# A nanobody on the helices of a bacterial oxidoreductase

The nanobody covers a mostly helical patch of a bacterial LLM class flavin-dependent oxidoreductase, where prolines and alanines offer nonpolar surface among negatively charged glutamates. Every structure and outcome here is computed rather than measured.

Target sequence: MARSIFVADDERTANAYARDPRGPYGHYYASLMRKLIGNGRADLFKTGSDMRDGDVTHPFVMDSLVLSGTPPRVAEQILELRERVGPFGTLVYAGHDWADIALSRRSMELMAREVLPAVNEAIGE

Starting nanobody: QLQLVESGGGLVQAGGSMRLSCAASRNVFGLIMGWHRQAPGKQRELVAKIFLSKIDYADSVKGRFTISRDNTKNTVYLQMNSLKVEDTAVYYCAATGLRTGRSYWGQGTQVTVSS

In silico complex, binder last:
Amino acid sequence: MARSIFVADDERTANAYARDPRGPYGHYYASLMRKLIGNGRADLFKTGSDMRDGDVTHPFVMDSLVLSGTPPRVAEQILELRERVGPFGTLVYAGHDWADIALSRRSMELMAREVLPAVNEAIGE
Amino acid sequence: QLQLVESGGGLVQAGGSMRLSCAASRNVFGLIMGWHRQAPGKQRELVAKIFLSKIDYADSVKGRFTISRDNTKNTVYLQMNSLKVEDTAVYYCAATGLRTGRSYWGQGTQVTVSS
Repeated sequence: MARSIFVADDERTANAYARDPRGPYGHYYASLMRKLIGNGRADLFKTGSDMRDGDVTHPFVMDSLVLSGTPPRVAEQILELRERVGPFGTLVYAGHDWADIALSRRSMELMAREVLPAVNEAIGE
Repeated sequence: QLQLVESGGGLVQAGGSMRLSCAASRNVFGLIMGWHRQAPGKQRELVAKIFLSKIDYADSVKGRFTISRDNTKNTVYLQMNSLKVEDTAVYYCAATGLRTGRSYWGQGTQVTVSS
């Protein structure tokens, strides 16, 4: 299972980078959607059996595929995802570091040092 | 194995402030961290708890006490303002696993509020 993940020291930084349609993650998904929907594959973004192609909007895709925030918020999102879809063996971190390598490196550090240990403690022993 | 050590207790006059610290021997970010207190002859009661971004307080301390944490120091704090004689108790730090229900307790720190 793969999600785009961005972890920051504060919510404003996380929102600007990973949630704002004009930020790096917003641009990435706009480009991906243009490519896949242009090839008739809007179905790859659908989460429900009755969704139409017109329901696959940029905000919808971002809400579906992006986890972002401070470490507590990202840990909560991972736990919520696990409750909804059941246990998963692998959560692939998909970062987009071409826009700001310092923020991307910090995100990976926070993920490894704070988010993953907290999630593992919450679901484990 | 997890060890919790409270500090910061002591004697304070009513209306004063005090900050308690709970140092953990490892990362406790994924646990429910809480402060409990036990006055002489009374049952131990929850004062405040924090889990990830969620915080709850007992009604008797809302607006006066603040729980917080510093994950880089593996430490949880209880800031106690506008202290009352009724706040006199031994204060315990506790950690509880969300799924396991297993609890870890510190040895406690005495807080005495004098009139």

Residues are numbered sequentially along each chain, not by an antibody scheme. All edits fall in the binder's recognition loops, CDR1 to CDR3. Each trial modifies the baseline, the best design so far, and is compared with it. Only improvements carry forward.

## 1. F29D and G30H

In CDR1, Phe29 rests against target Pro71, Pro72, Glu114 and Ala118, while Gly30 grazes target Ala118, Glu121 and Ala122. With F29D and G30H installed, the nanobody is predicted to be an inferior binder.

No reliable pose emerges. Aspartate may be repelled by target Glu114, or histidine may crowd the helix.

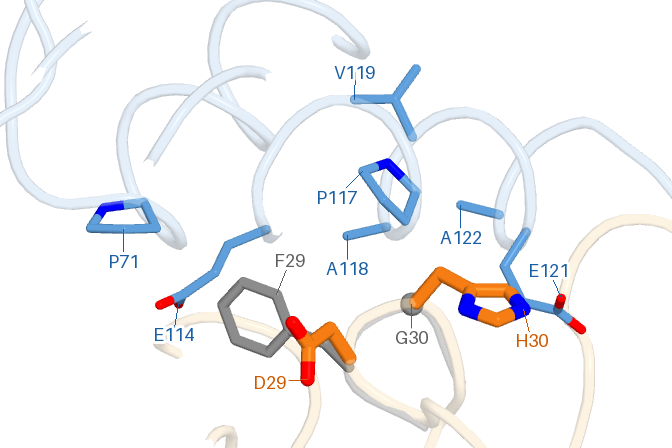
F29D and G30H overlaid on the baseline pose near target Pro71, Glu114 and Ala118, with old side chains gray, new ones orange and target residues blue. Throughout, dashed lines are the polar contacts of just the one model drawn; a bond that most other predictions lack is treated as absent in the text.

## 2. R26S and S53F

Binder Arg26 forms a salt bridge with target Glu121, and Ser53 in CDR2 hydrogen-bonds to target Glu76. If the binder undergoes R26S and S53F, its complex is expected to form less readily.

The variant cannot be placed confidently. Each edit removes a side chain that pairs with a glutamate, so either could be responsible.

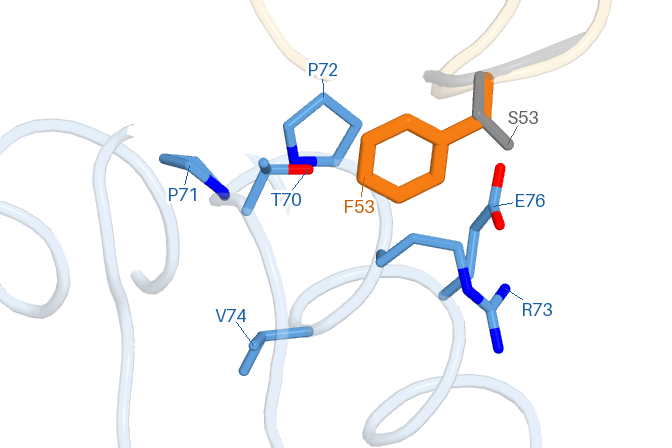
S53F overlaid on the baseline pose beside target Pro72, Arg73 and Glu76.

## 3. F29R, R99W and T100H

Binder Phe29 covers the target's Pro71 and Pro72. In CDR3, Arg99 leans on target Ile123, and Thr100 has no lasting contact. Under F29R, R99W and T100H, the modelled interface becomes weaker.

The pose is uncertain. Charge on a largely nonpolar patch, or a rigid ring replacing flexible Arg99, could account for the loss.

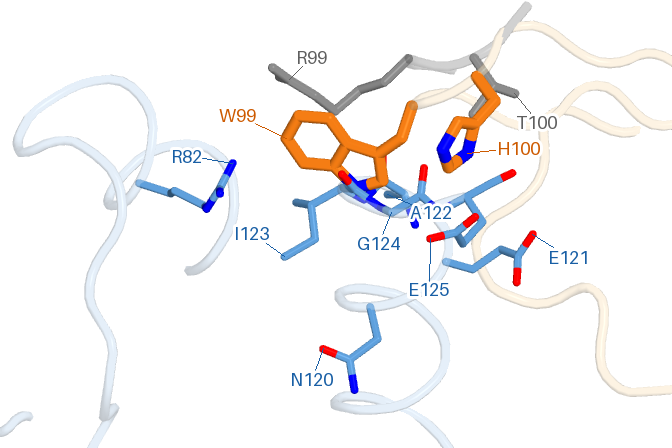
R99W and T100H overlaid on the baseline pose near target Ile123, Gly124 and Glu125.

## 4. N27Y and T100H

Asn27 in CDR1 only brushes target Arg113, and binder Thr100 lacks a steady partner. With N27Y and T100H installed, the prediction is an equivalent binder, so the baseline stays.

Tyr27 hydrogen-bonds to the target's Glu114 backbone and lies against its Pro117 and Ala118, while His100 remains unengaged. However, binder Phe29 loses target Pro71 and Glu114, perhaps cancelling the gain.

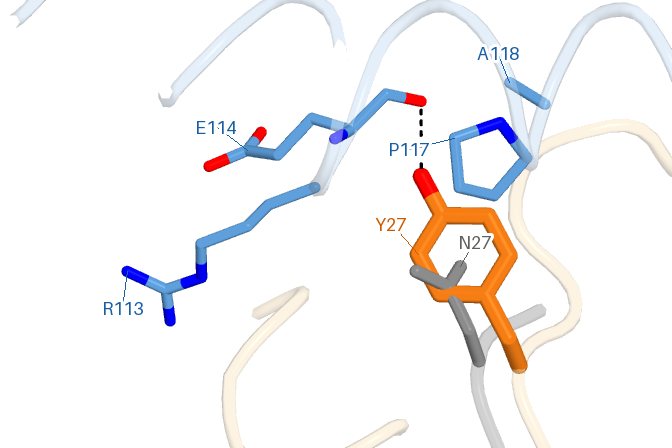
N27Y beside target Arg113, Glu114, Pro117 and Ala118.

## 5. L52R and S53N

In CDR2, Leu52 sits against target Pro72, Ala75 and Glu76, and Ser53 hydrogen-bonds to that glutamate. After L52R and S53N, the complex is predicted to form less readily.

No dependable arrangement appears. Arginine might seem attractive beside a glutamate, but proline and alanine probably suit leucine better. Asparagine may also contribute to the loss.

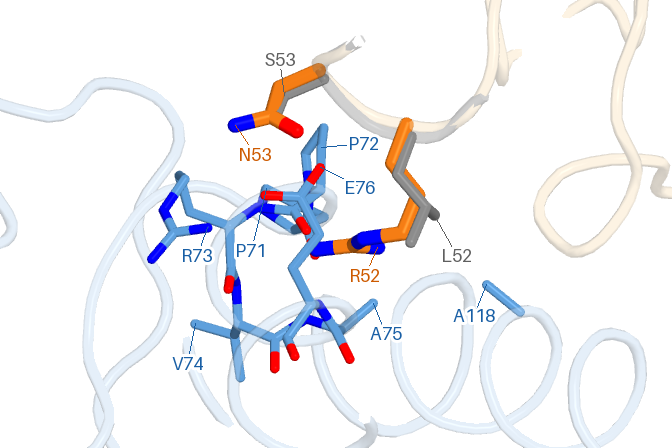
L52R and S53N overlaid on the baseline pose near target Pro72, Ala75 and Glu76.

## 6. F29L, L31N and T100N

Binder Phe29 occupies the proline patch, Leu31 in the same loop touches target Glu121, and binder Thr100 is unengaged. Under F29L, L31N and T100N, the computed interface becomes weaker.

Without a trustworthy pose, the cause stays open. Shrinking one nonpolar side chain while making another polar may remove too much CDR1 packing.

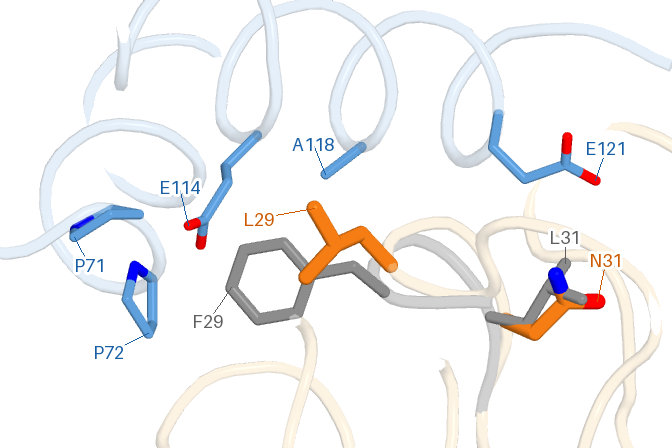
F29L and L31N overlaid on the baseline pose near target Pro71, Ala118 and Glu121.

## 7. L31I, S53T and L98K

Binder Leu31 meets target Glu121, Ser53 bonds to target Glu76, and Leu98 in CDR3 skims target Ala122. With L31I, S53T and L98K installed, the nanobody is predicted to be a superior binder and becomes the baseline.

Thr53 keeps a hydrogen bond to target Glu76 and adds packing against it, Pro72 and Arg73, plausibly through its extra methyl group. Target Glu125 now touches binder Ile31, pairs backbones with Lys98 and forms a salt bridge with Arg26. Binder Lys54 gains a salt bridge to target Glu76, and Arg99 trades packing on target Ile123 for a bond to the Gly124 backbone. No single edit can claim the benefit.

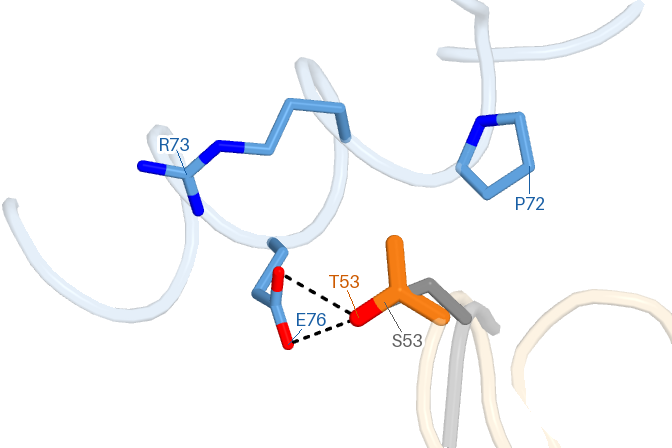
S53T beside target Pro72, Arg73 and Glu76.

## 8. K54R

Lys54 in CDR2 holds a salt bridge with target Glu76. If the binder undergoes K54R, its complex is expected to form about as readily, so lysine stays.

Arg54 makes only glancing contact with that glutamate. The bridge may contribute little, or a nearby positive charge may suffice.

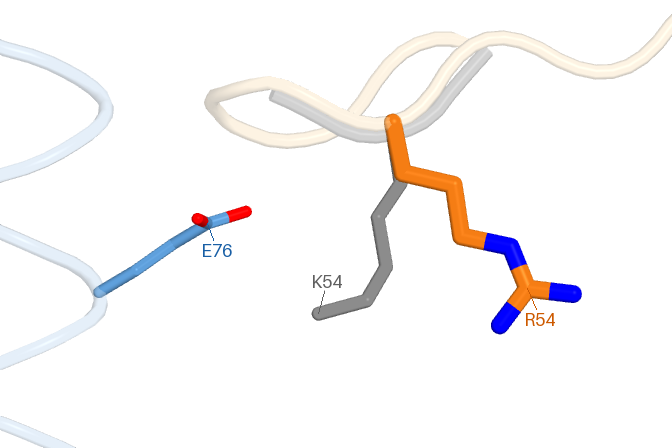
K54R beside target Glu76.

## 9. R99I

Binder Arg99 hydrogen-bonds to the backbone of target Ile123 and Gly124, and pairs its own backbone with that of Glu125. Under R99I, the predicted interface becomes far weaker.

This single edit leaves no convincing pose. Isoleucine's side chain cannot donate hydrogen bonds, which suggests that arginine's long, polar reach helps anchor CDR3.

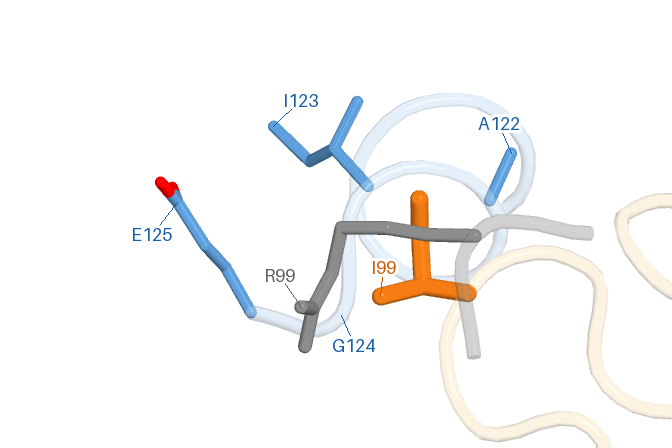
R99I near target Ile123, Gly124 and Glu125.

## 10. F29L

Binder Phe29 still lies against target Pro71, Pro72, Glu114 and Ala118. With F29L alone installed, the prediction is a superior binder, and the edit carries forward.

Leu29 keeps the same partners. Binder Phe51 gains packing on target Ala122, and Arg99 on target Ile123, although binder Arg26, Ile31 and Lys98 release target Glu125. The smaller nonpolar side chain may let the loops settle more comfortably. The loss in trial 6 therefore probably reflects the accompanying edits or the different baseline.

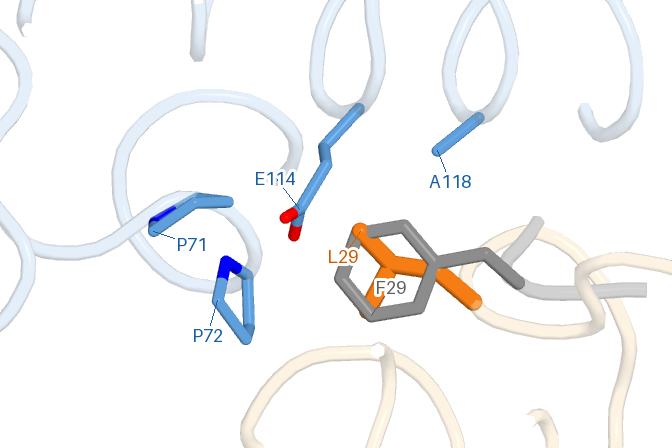
F29L beside target Pro71, Pro72, Glu114 and Ala118.

## 11. R99N

Binder Arg99 now bonds to the target's Ile123 backbone and lies along Ile123 and Gly124. After R99N, the complex is expected to form less readily.

Asn99 retains that bond and adds packing and a backbone hydrogen bond with target Glu125, but binder Ile31 loses target Glu121. Hydrogen bonding alone apparently cannot replace arginine's length or charge.

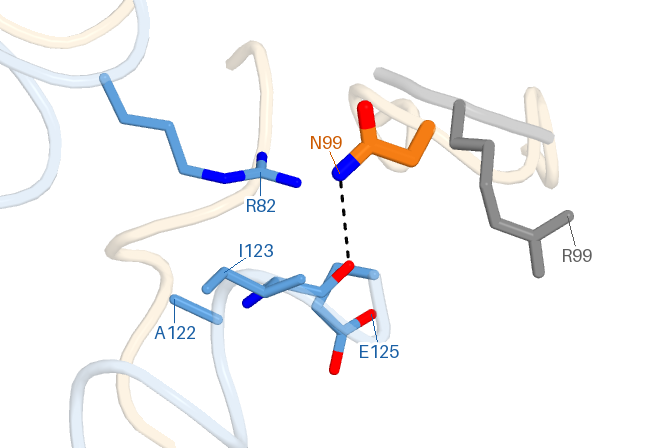
R99N near target Ile123 and Glu125, with the baseline overlaid on the new pose.

## 12. R26Y and F51Y

Binder Arg26 pairs with target Glu121, and Phe51 in CDR2 rests on target Ala122. Under R26Y and F51Y, the modelled interface becomes weaker.

Tyr26 finds no stable partner, Tyr51 merely brushes target Leu79 and Ala122, and binder Leu52 loses target Ala75. The missing salt bridge, a hydroxyl on nonpolar surface, or both may be responsible.

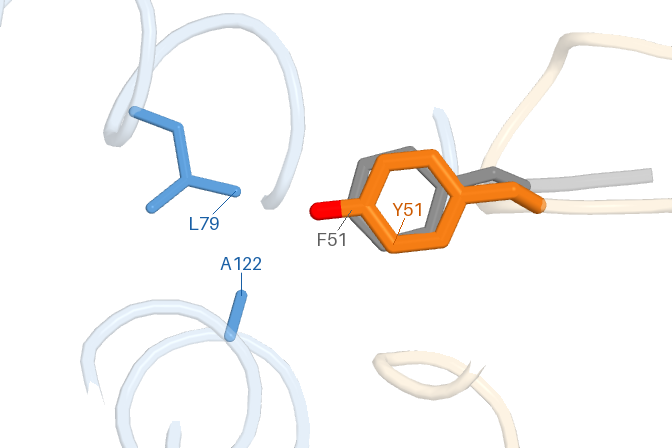
F51Y beside target Leu79 and Ala122.

## 13. I31K, K98V and R99N

Binder Ile31 touches target Glu121, Lys98 grazes target Ala122, and Arg99 holds the target's Ile123 backbone. With I31K, K98V and R99N installed, the nanobody is predicted to be a far inferior binder.

Lys31 keeps target Glu121 and forms a salt bridge with Glu125, while Val98 makes no steady contact. Asn99 bonds to the target's Ala122 backbone and touches Glu125, and binder Phe51 loses its packing. R99N is unfavorable alone, and the other edits seem to deepen the loss despite the new bridge.

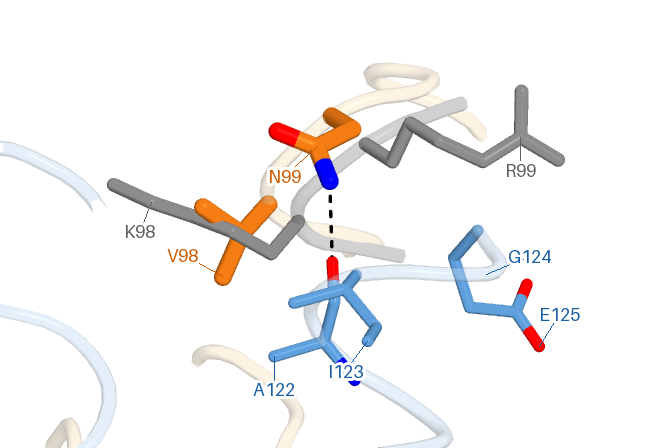
R99N and K98V near target Ala122, Ile123 and Glu125.

## 14. R26Q, G30E and R99S

Binder Arg26 bridges to target Glu121, Gly30 skims the same helix, and Arg99 engages target Ile123 and Gly124. If the binder undergoes R26Q, G30E and R99S, its complex is expected to form far less readily.

No pose can be trusted. Removing two positive charges and adding a negative one probably suits this acidic surface poorly.

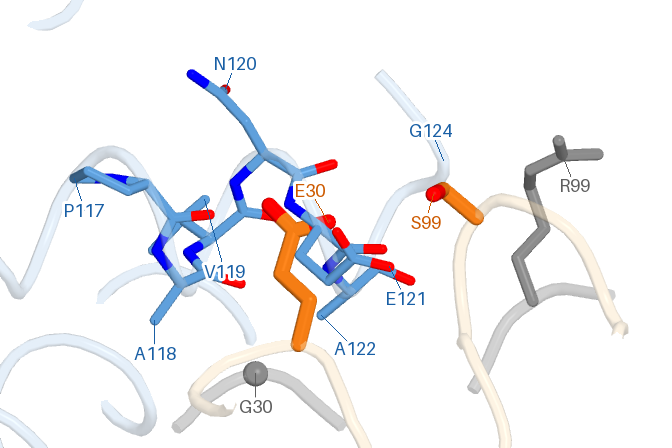
R99S and G30E overlaid on the baseline pose near target Ala118, Glu121 and Gly124.

## 15. I31L and T53M

Binder Ile31 lies against target Glu121. Binder Thr53 touches target Pro72, Arg73 and Glu76, hydrogen-bonding to the glutamate. Under I31L and T53M, the predicted interface becomes stronger, and both edits join the baseline.

Both positions keep their packing partners, though Met53 gives up the hydrogen bond. Binder Phe51 gains target Leu79, while binder Leu52 and framework Arg69 gain target Pro72. Broader packing seems to outweigh the lost bond, but neither edit is isolated.

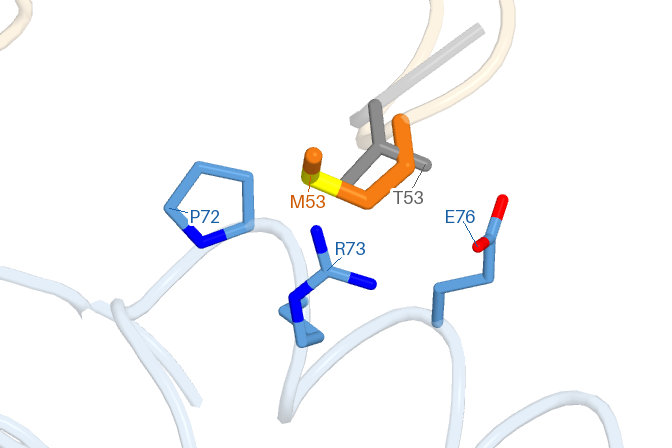
T53M beside target Pro72, Arg73 and Glu76.

## 16. L31R

Binder Leu31 rests against target Glu121. With L31R installed, the prediction is a far inferior binder, so leucine stays.

The nanobody adopts a different pose, with Arg31 lying against target Glu125 in a salt bridge. That pairing apparently cannot compensate for disturbing the previous fit.

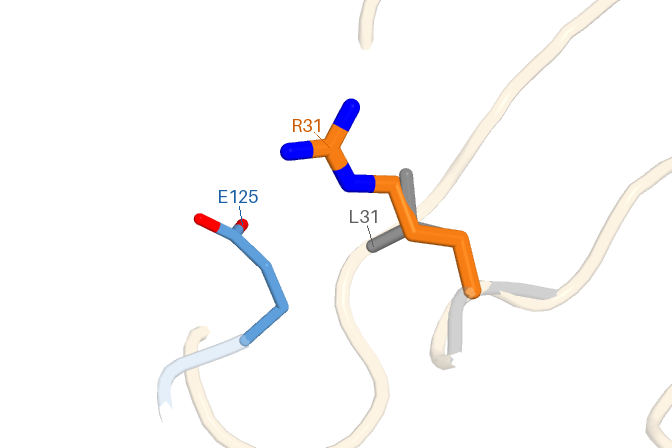
L31R beside target Glu125, with the baseline overlaid on the new pose.

## What this target wants from a binder

The best design comes from trial 15 and differs from the start by F29L, S53M and L98K. It is predicted to bind far better than the start, with moderate confidence in the modelled interface.

Final sequence: QLQLVESGGGLVQAGGSMRLSCAASRNVLGLIMGWHRQAPGKQRELVAKIFLMKIDYADSVKGRFTISRDNTKNTVYLQMNSLKVEDTAVYYCAATGKRTGRSYWGQGTQVTVSS

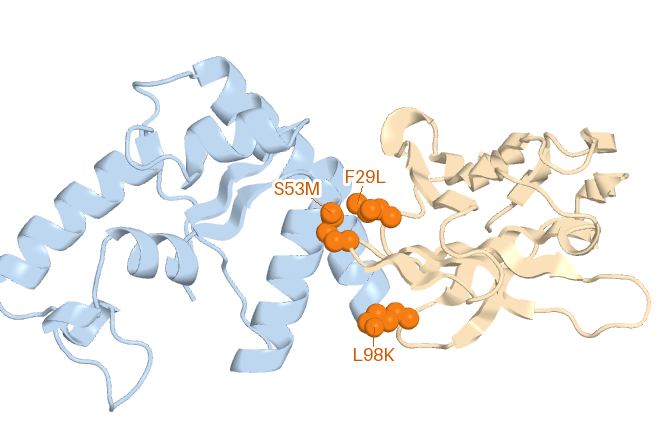
The final complex, with the target pale blue, the binder pale orange and side chains that differ from the start as orange spheres.

The predictions favor nonpolar side chains over the helices. Binder Leu29 covers target Pro71, Pro72 and Ala118, and outperforms phenylalanine in a direct comparison. Position 31 suits leucine or isoleucine against target Glu121. In CDR2, Phe51 meets target Leu79 and Ala122, while binder Leu52 and Met53 cover the target helix around Pro72 and Glu76.

They also favor well-placed positive residues. Binder Arg99, bonded to the target's Ile123 backbone, has the clearest support. Binder Arg26 pairs with target Glu121, though it is never edited alone. Binder Lys54 pairs with target Glu76 and Glu80, and arginine serves about equally where tested.

The predictions argue against shortening Arg99 or placing a positive charge at position 31. Less certainly, because those edits come in combinations, they disfavor charges at binder positions 29, 30 and 52. Even on this acidic surface, a new salt bridge appears to be a poor trade for well-fitted packing.